# Designing a minibinder against a Spirochaetota M23 peptidase domain

This site asks a binder to cover a greasy, aromatic-rich patch of β-strands while also accommodating the charged side chains around it. The target is a peptidase M23 domain-containing protein from Spirochaetota, and the binder is a 66-residue minibinder that meets it with two helices. All structures here are modelled, and all effects on binding are predicted from them rather than measured.

Target sequence: MGGEPASTPAALLWPHPGKREALSGRITGALIYGQAGDRVLSVSTGLVVWVGPYRGFSRVVLIESENGYTYVYGGNEETLVAVGDRVRKGTQIGLLGRNAHQGIPQLYFLVYRDGVPVDPSQAPRS

Starting binder: DFTAAFRAVAKAMQEYFERQMEEMEEELGDDDDDEDRLDIYATGFLSFIRYLIELYRELRRRRRRR

A model of the two together, with the target as the first chain:
Amino acid sequence: MGGEPASTPAALLWPHPGKREALSGRITGALIYGQAGDRVLSVSTGLVVWVGPYRGFSRVVLIESENGYTYVYGGNEETLVAVGDRVRKGTQIGLLGRNAHQGIPQLYFLVYRDGVPVDPSQAPRS
Amino acid sequence: DFTAAFRAVAKAMQEYFERQMEEMEEELGDDDDDEDRLDIYATGFLSFIRYLIELYRELRRRRRRR
Repeated sequence: MGGEPASTPAALLWPHPGKREALSGRITGALIYGQAGDRVLSVSTGLVVWVGPYRGFSRVVLIESENGYTYVYGGNEETLVAVGDRVRKGTQIGLLGRNAHQGIPQLYFLVYRDGVPVDPSQAPRS
Repeated sequence: DFTAAFRAVAKAMQEYFERQMEEMEEELGDDDDDEDRLDIYATGFLSFIRYLIELYRELRRRRRRR
């Protein structure tokens, strides 16, 4: 008896499994809720092209894929990768922090293609 | 070389956008109405990210001297 799910649709990998909301009504991006210290995962294979703090967003990681997509992960209290590192889909790149204003553990996830923002749910997970 | 140039310019851009956000936040005063404050920070962050991506691509093109 085959009890395995044969037709379960592939779930999109998100940097964190928590509840998602639009980052803003006018800003393309996702706000993902979690707990402080939770793992933040790269959704793609790629090259780390920027790591650094940004006021109000804690530490930010930018990863560029070969397909011209750039993935942005803000809200890390600690980053586990450095510029020049190559990562694979699912690699942990940071630990979730708290936003500075409300102390809520929130991850900011944005995707760009050739400098143009795209809906993170429509971006590739390669 | 490329990485150092990128990081130096990116850091200057980051400082610029952070100062702009601080100035806008000071115009709101010290009230605890965090929705306006969050909008300022989100706008600045997205502007920084857009310019950072553009800078990266521009410096990559210039390195190739084409």

Initially, the binder's helix 1 runs past target Trp50, Tyr54 and Arg55, while helix 2 lays Phe45, Phe48, Ile49, Leu52 and Ile53 across the strands. Each variant is compared with the parent sequence, the best design up to that point. Substitutions always refer to the binder.

## F6Y and F48L

Together, F6Y and F48L are predicted to be neutral. In helix 1, Phe6 only grazes the target, whereas Tyr6 rests on target Val49 and Val83 and hydrogen bonds to the Val49 backbone. In helix 2, Leu48 covers target Trp50 and Tyr54 as Phe48 does. Contacts shift both ways elsewhere, so gains and losses may cancel. Neither substitution is kept.

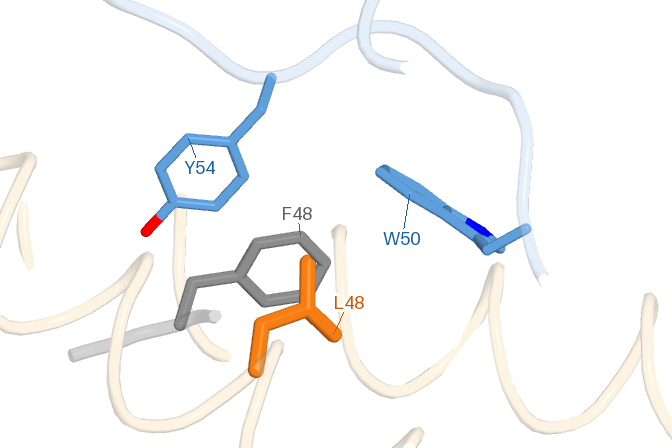
F48L beside target Trp50 and Tyr54, with the old side chain in gray, the new one in orange and target residues in blue. In every panel, a dashed line is a polar contact in that particular model; a bond that most other predictions lack is treated as absent in the text.

## L28E and Y56R

The variant carrying L28E and Y56R outperforms the starting design in silico. Binder Tyr56, in helix 2, lies against target Val49 and Glu64 and hydrogen bonds to the latter. Arg56 keeps that packing and forms a salt bridge with Glu64, plausibly a better match for a carboxylate. Position 28 in helix 1 has no lasting target contact with either side chain, though its contribution cannot be separated out. Both substitutions enter the parent sequence.

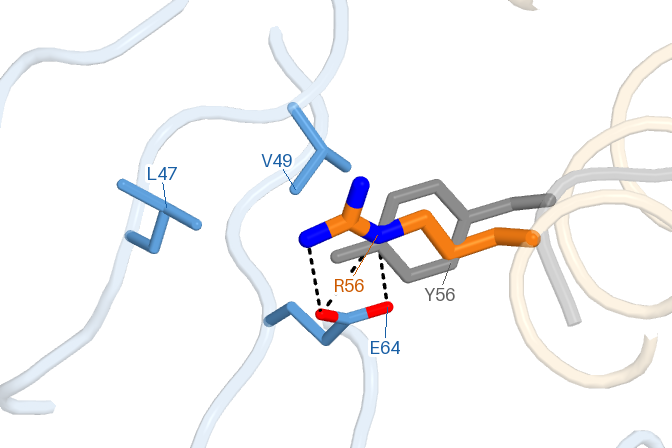
Y56R with target Leu47, Val49 and Glu64.

## F45I, I53N and R60F

Combining F45I, I53N and R60F is predicted to be strongly deleterious. The variant has no reliable pose, so only the parent's helix 2 contacts offer clues. Binder Phe45 sits among target Tyr54, Phe57 and Val60, Ile53 covers target Thr70 and Tyr112, and Arg60 pairs with target Glu64. Shrinking the first, making the second polar and removing the third's charge could each be costly. The parent stays.

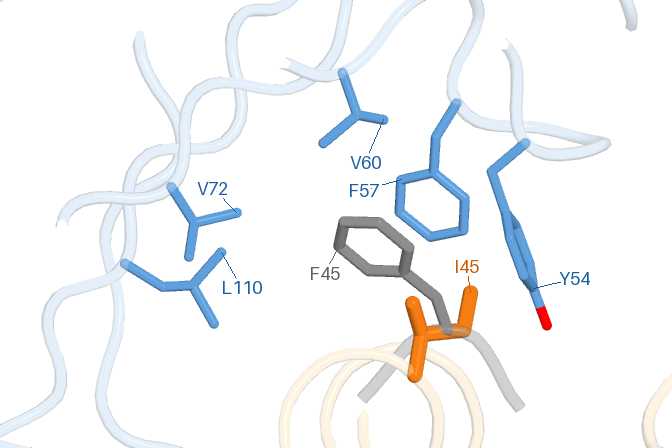
F45I, with the variant laid onto the earlier design's pose, near target Tyr54, Phe57, Val60, Val72 and Leu110.

## T43D

T43D leaves predicted binding essentially unchanged. Binder Thr43, in helix 2, has no steady partner, while Asp43 forms a salt bridge with target Arg26, as does binder Asp39 in this variant. Ion pairs on a loop may barely repay the cost of shedding water. Thr43 is retained.

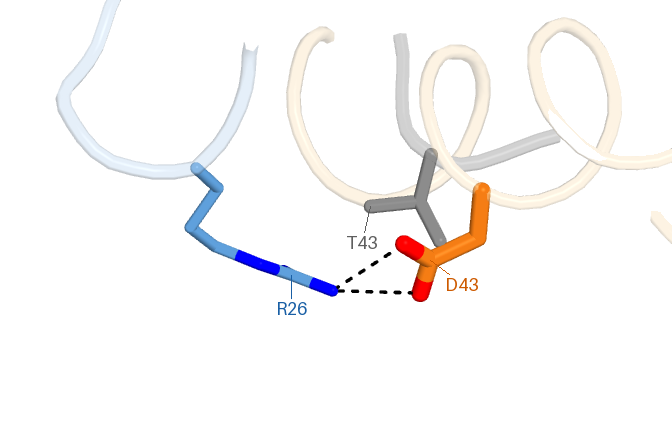
T43D beside target Arg26.

## M24I

M24I is predicted to be neutral. Neither methionine nor isoleucine at this helix 1 position holds a contact with the target in these models, which fits the lack of effect. The parent keeps Met24.

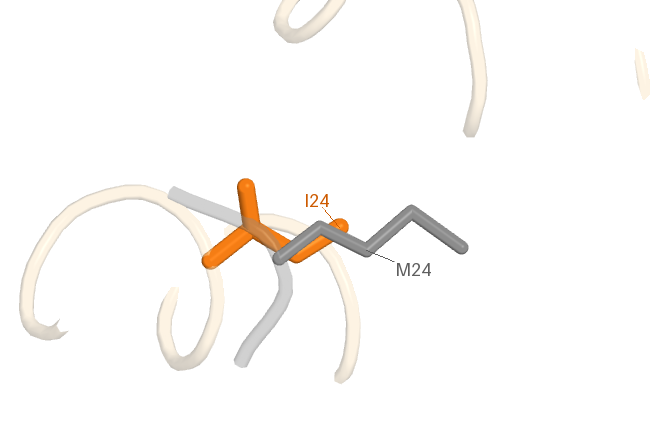
M24I, with no target residue close enough to be drawn.

## I53Y and R60Y

With I53Y and R60Y, the binder is predicted to bind worse, and no trustworthy pose emerges. Tyrosine may fit poorly where binder Ile53 meets target Thr70 and Tyr112, and it cannot reproduce the salt bridge from binder Arg60 to target Glu64. Either could be responsible, and both are dropped.

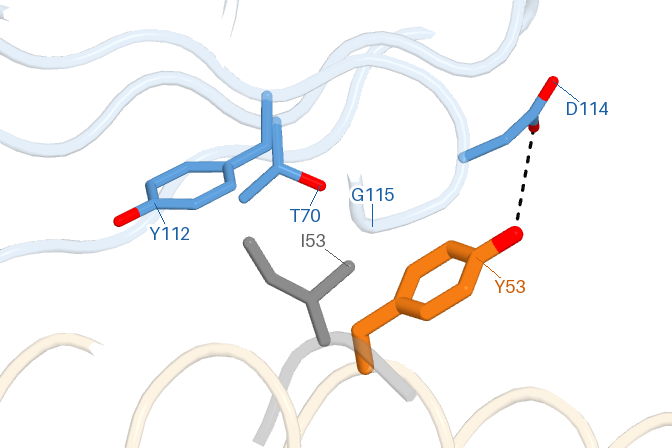
I53Y with target Thr70, Tyr112, Asp114 and Gly115.

## L46V

On its own, L46V is predicted to be beneficial. Both side chains at this helix 2 position touch target Ile27, but with valine, binder Asp39 also settles against target Arg26 and binder Ala42 against Ile27. The shorter side chain probably lets the helix sit closer to this loop. Val46 joins the parent sequence.

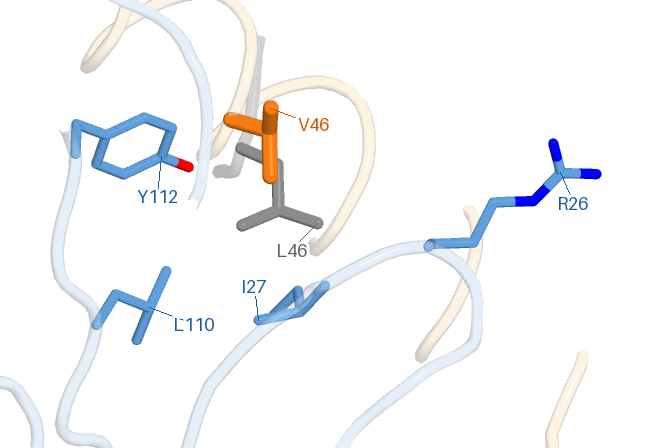
L46V among target Arg26, Ile27, Leu110 and Tyr112.

## R50L

R50L makes no appreciable difference in silico. Binder Arg50, in helix 2, leans on target Tyr112 and hydrogen bonds to the backbone of target Gly115. Leu50 gives up that bond but packs against both residues, apparently an even trade. Arg50 stays.

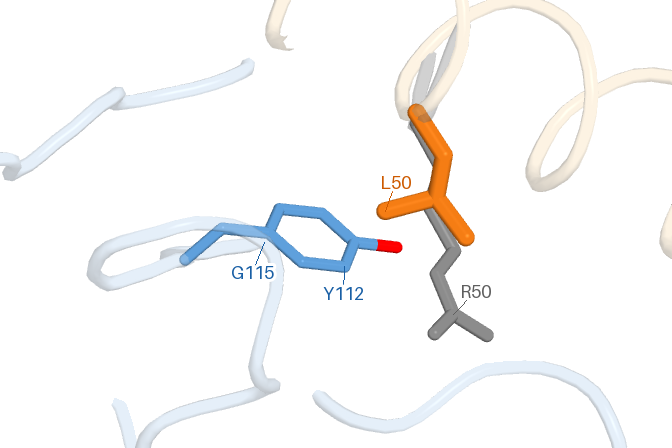
R50L next to target Tyr112 and Gly115.

## K11D and L52K

The K11D and L52K variant underperforms the parent in silico. In helix 2, Lys52 still reaches target Trp50 and Leu62, but it brings a charge to a nonpolar surface that suits Leu52. In helix 1, Asp11 loses the faint contact of Lys11 with Trp50, and binder Ala10 and Glu18 also lose contacts. Desolvating the new lysine is a likely cost, though it is not tested alone. Neither is adopted.

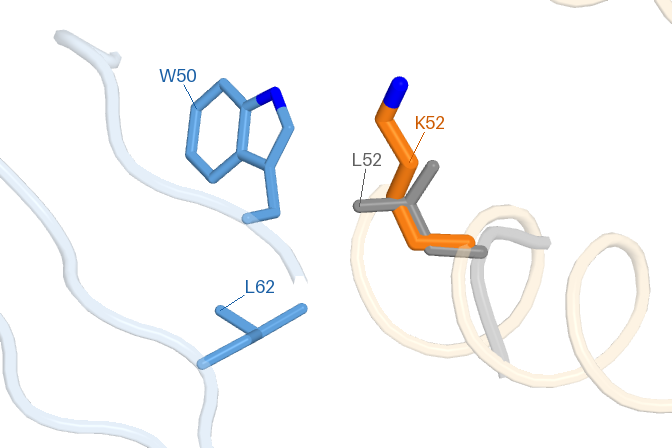
L52K against target Trp50 and Leu62.

## A10F, Q14E and A42S

A10F, Q14E and A42S together are predicted to be deleterious. Binder Phe10 touches target Trp50 as alanine does, and binder Ser42 stays on target Ile27, placing a hydroxyl by a nonpolar side chain. Binder Gln14 packs against target Tyr54 and hydrogen bonds to the backbone of target Pro53, whereas Glu14, lacking the amide donor, does neither. Binder Glu18 also releases target Tyr54 and Arg55, suggesting a loosened helix 1. The parent is unchanged.

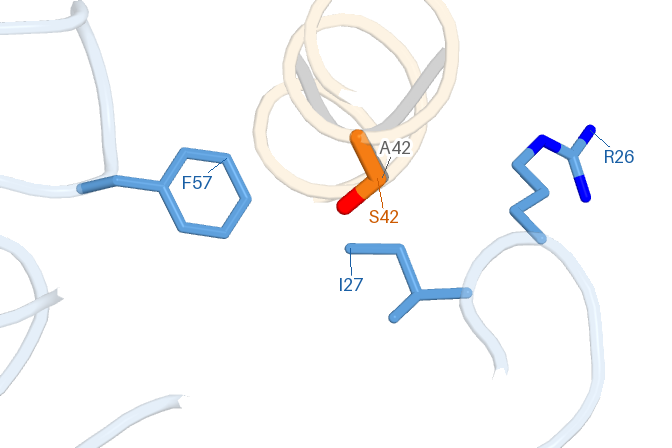
A42S near target Arg26, Ile27 and Phe57.

## T3K, A10V and Y41V

The combination of T3K, A10V and Y41V is predicted to be neutral. In helix 1, Lys3 loses a marginal contact with target Val83, and Val10 stays on target Trp50. In helix 2, Tyr41 lies against target Arg55 and His101, while Val41 meets target Phe57 instead. The ring at position 41 therefore seems dispensable, unless the other changes compensate. None is carried forward.

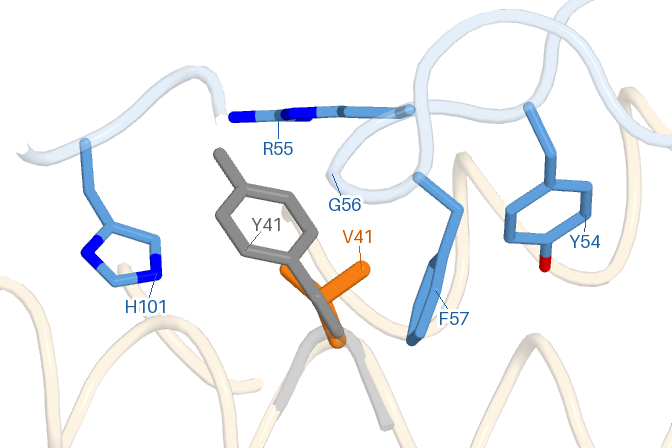
Y41V with target Tyr54, Arg55, Gly56, Phe57 and His101.

## R7Y and I53H

Introducing R7Y and I53H is predicted to be deleterious, and the model cannot place the binder with confidence. In the parent, binder Arg7 touches target Val83, and binder Ile53 fits against target Thr70, Tyr112 and Gly115. A flat, polar imidazole may be a poor replacement for that branched hydrocarbon, although R7Y could contribute. Both are discarded.

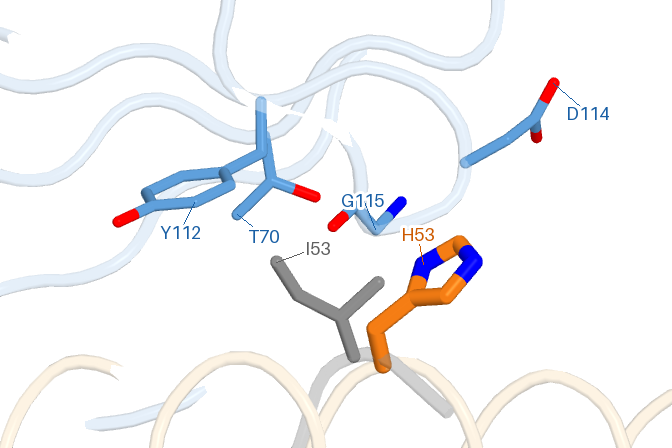
I53H with target Thr70, Tyr112, Asp114 and Gly115.

## M21Q, Y41E and L52V

With M21Q, Y41E and L52V, the binder is predicted to bind better. Where binder Tyr41 only packs, Glu41 forms a salt bridge with target Arg55 and a hydrogen bond to target His101. Binder Val52 keeps target Leu62 but leaves Trp50, and binder Gln21 brushes Arg55 where Met21 has no stable contact.

Helix 1 also changes its grip: binder Met13 and Phe17 now meet target Trp50, while Ala10 and Gln14 lose their contacts. Charge pairing and repacking are both plausible causes, and no single substitution can take the credit. All three pass into the parent sequence.

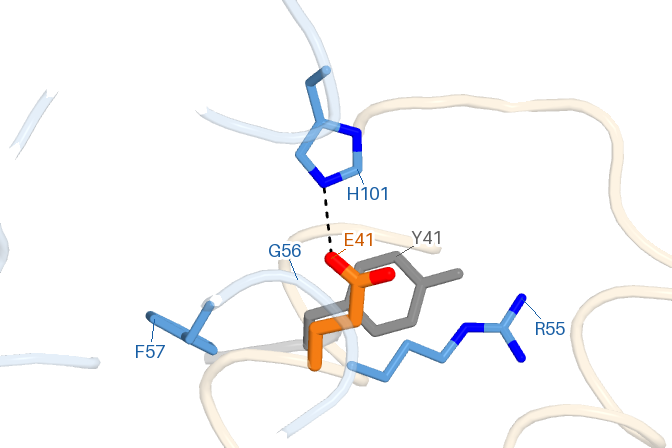
Y41E with target Arg55, Gly56, Phe57 and His101.

## F17K, V46L and V52L

F17K, V46L and V52L together are predicted to bind far worse than the parent. Binder Phe17 spans target Trp50, Pro53 and Tyr54. Lys17 keeps Tyr54 and hydrogen bonds to the Pro53 backbone, but gives up Trp50. The restored binder Leu46 and Leu52 fill out contacts with target Ile27 and Trp50, respectively, yet binder Met24, Glu28 and Asp39 lose their hold on target Tyr54, Arg55 and Arg26. Losing the ring probably hurts, and the longer leucines may displace the helices. The parent stands.

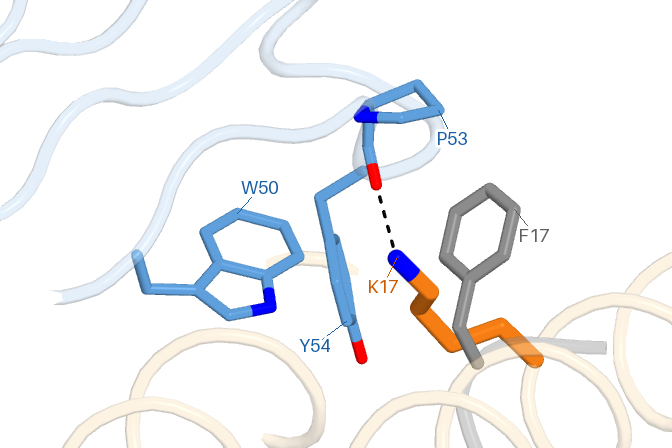
F17K, with the old binder laid onto the new pose, beside target Trp50, Pro53 and Tyr54.

## R50Y and I53E

Pairing R50Y with I53E is predicted to be strongly deleterious. Binder Tyr50 loses the arginine's hydrogen bond to the target Gly115 backbone. Binder Glu53 hydrogen bonds to target Thr70 and Gly115 but abandons the isoleucine's packing on target Tyr112, and helix 1 loses contacts with target Trp50 and Tyr54. The new bonds may not repay the burial of a carboxylate near target Asp114. Neither substitution is kept.

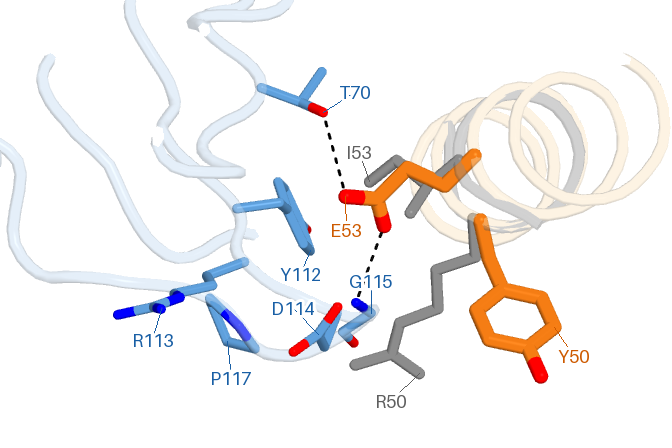
I53E and R50Y with target Thr70, Tyr112, Arg113, Asp114, Gly115 and Pro117.

## M13I

The single substitution M13I outperforms the parent in silico. Both side chains at this helix 1 position rest on target Trp50, and the only added contact is distant, between binder Ile53 and target Asp114. The contacts do not really explain the gain, though the less flexible isoleucine may lose less entropy on packing. Ile13 is kept.

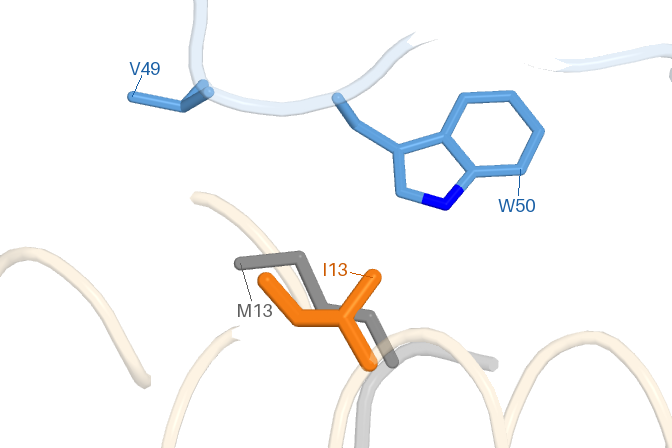
M13I beside target Val49 and Trp50.

## The resulting design

The best design carries M13I, M21Q, L28E, Y41E, L46V, L52V and Y56R. It has a confidently modelled interface and is predicted to bind far better than the starting binder.

Final binder: DFTAAFRAVAKAIQEYFERQQEEMEEEEGDDDDDEDRLDIEATGFVSFIRYVIELRRELRRRRRRR

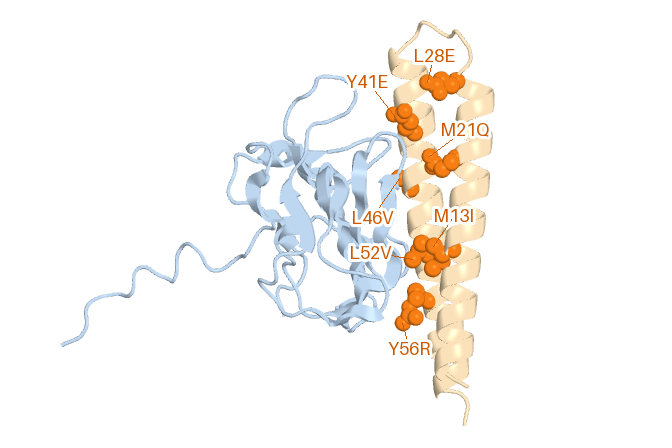
The whole final complex, with the target in pale blue, the binder in pale orange and side chains that differ from the start as orange spheres.

## What this target wants from a binder

The predictions favor a nonpolar core. Binder Ile13, Phe17 and Phe48 cover target Trp50, Phe45 sits among target Tyr54, Phe57, Val60 and Val72, and Ile49 and Ile53 cover target Tyr112. Target Tyr54 also hydrogen bonds to the binder backbone at positions 44 and 45. Compact side chains can help: valine outperforms leucine in silico at position 46, and valine at 52 is part of an improved combination.

Around that core, the models favor complementary charge, with binder Glu28 and Glu41 facing target Arg55, Asp39 facing target Arg26, Arg56 and Arg60 facing target Glu64, and Arg57 facing target Asp114. An extra ion pair is no guarantee of a predicted gain, as T43D shows.

The predictions argue against lysine at binder positions 17 and 52, and against polar or aromatic replacements for Ile53. Every variant that changes Ile53 underperforms in silico, as do both that remove Arg60. These warnings all come from combined substitutions, so the blame on any one position remains an inference.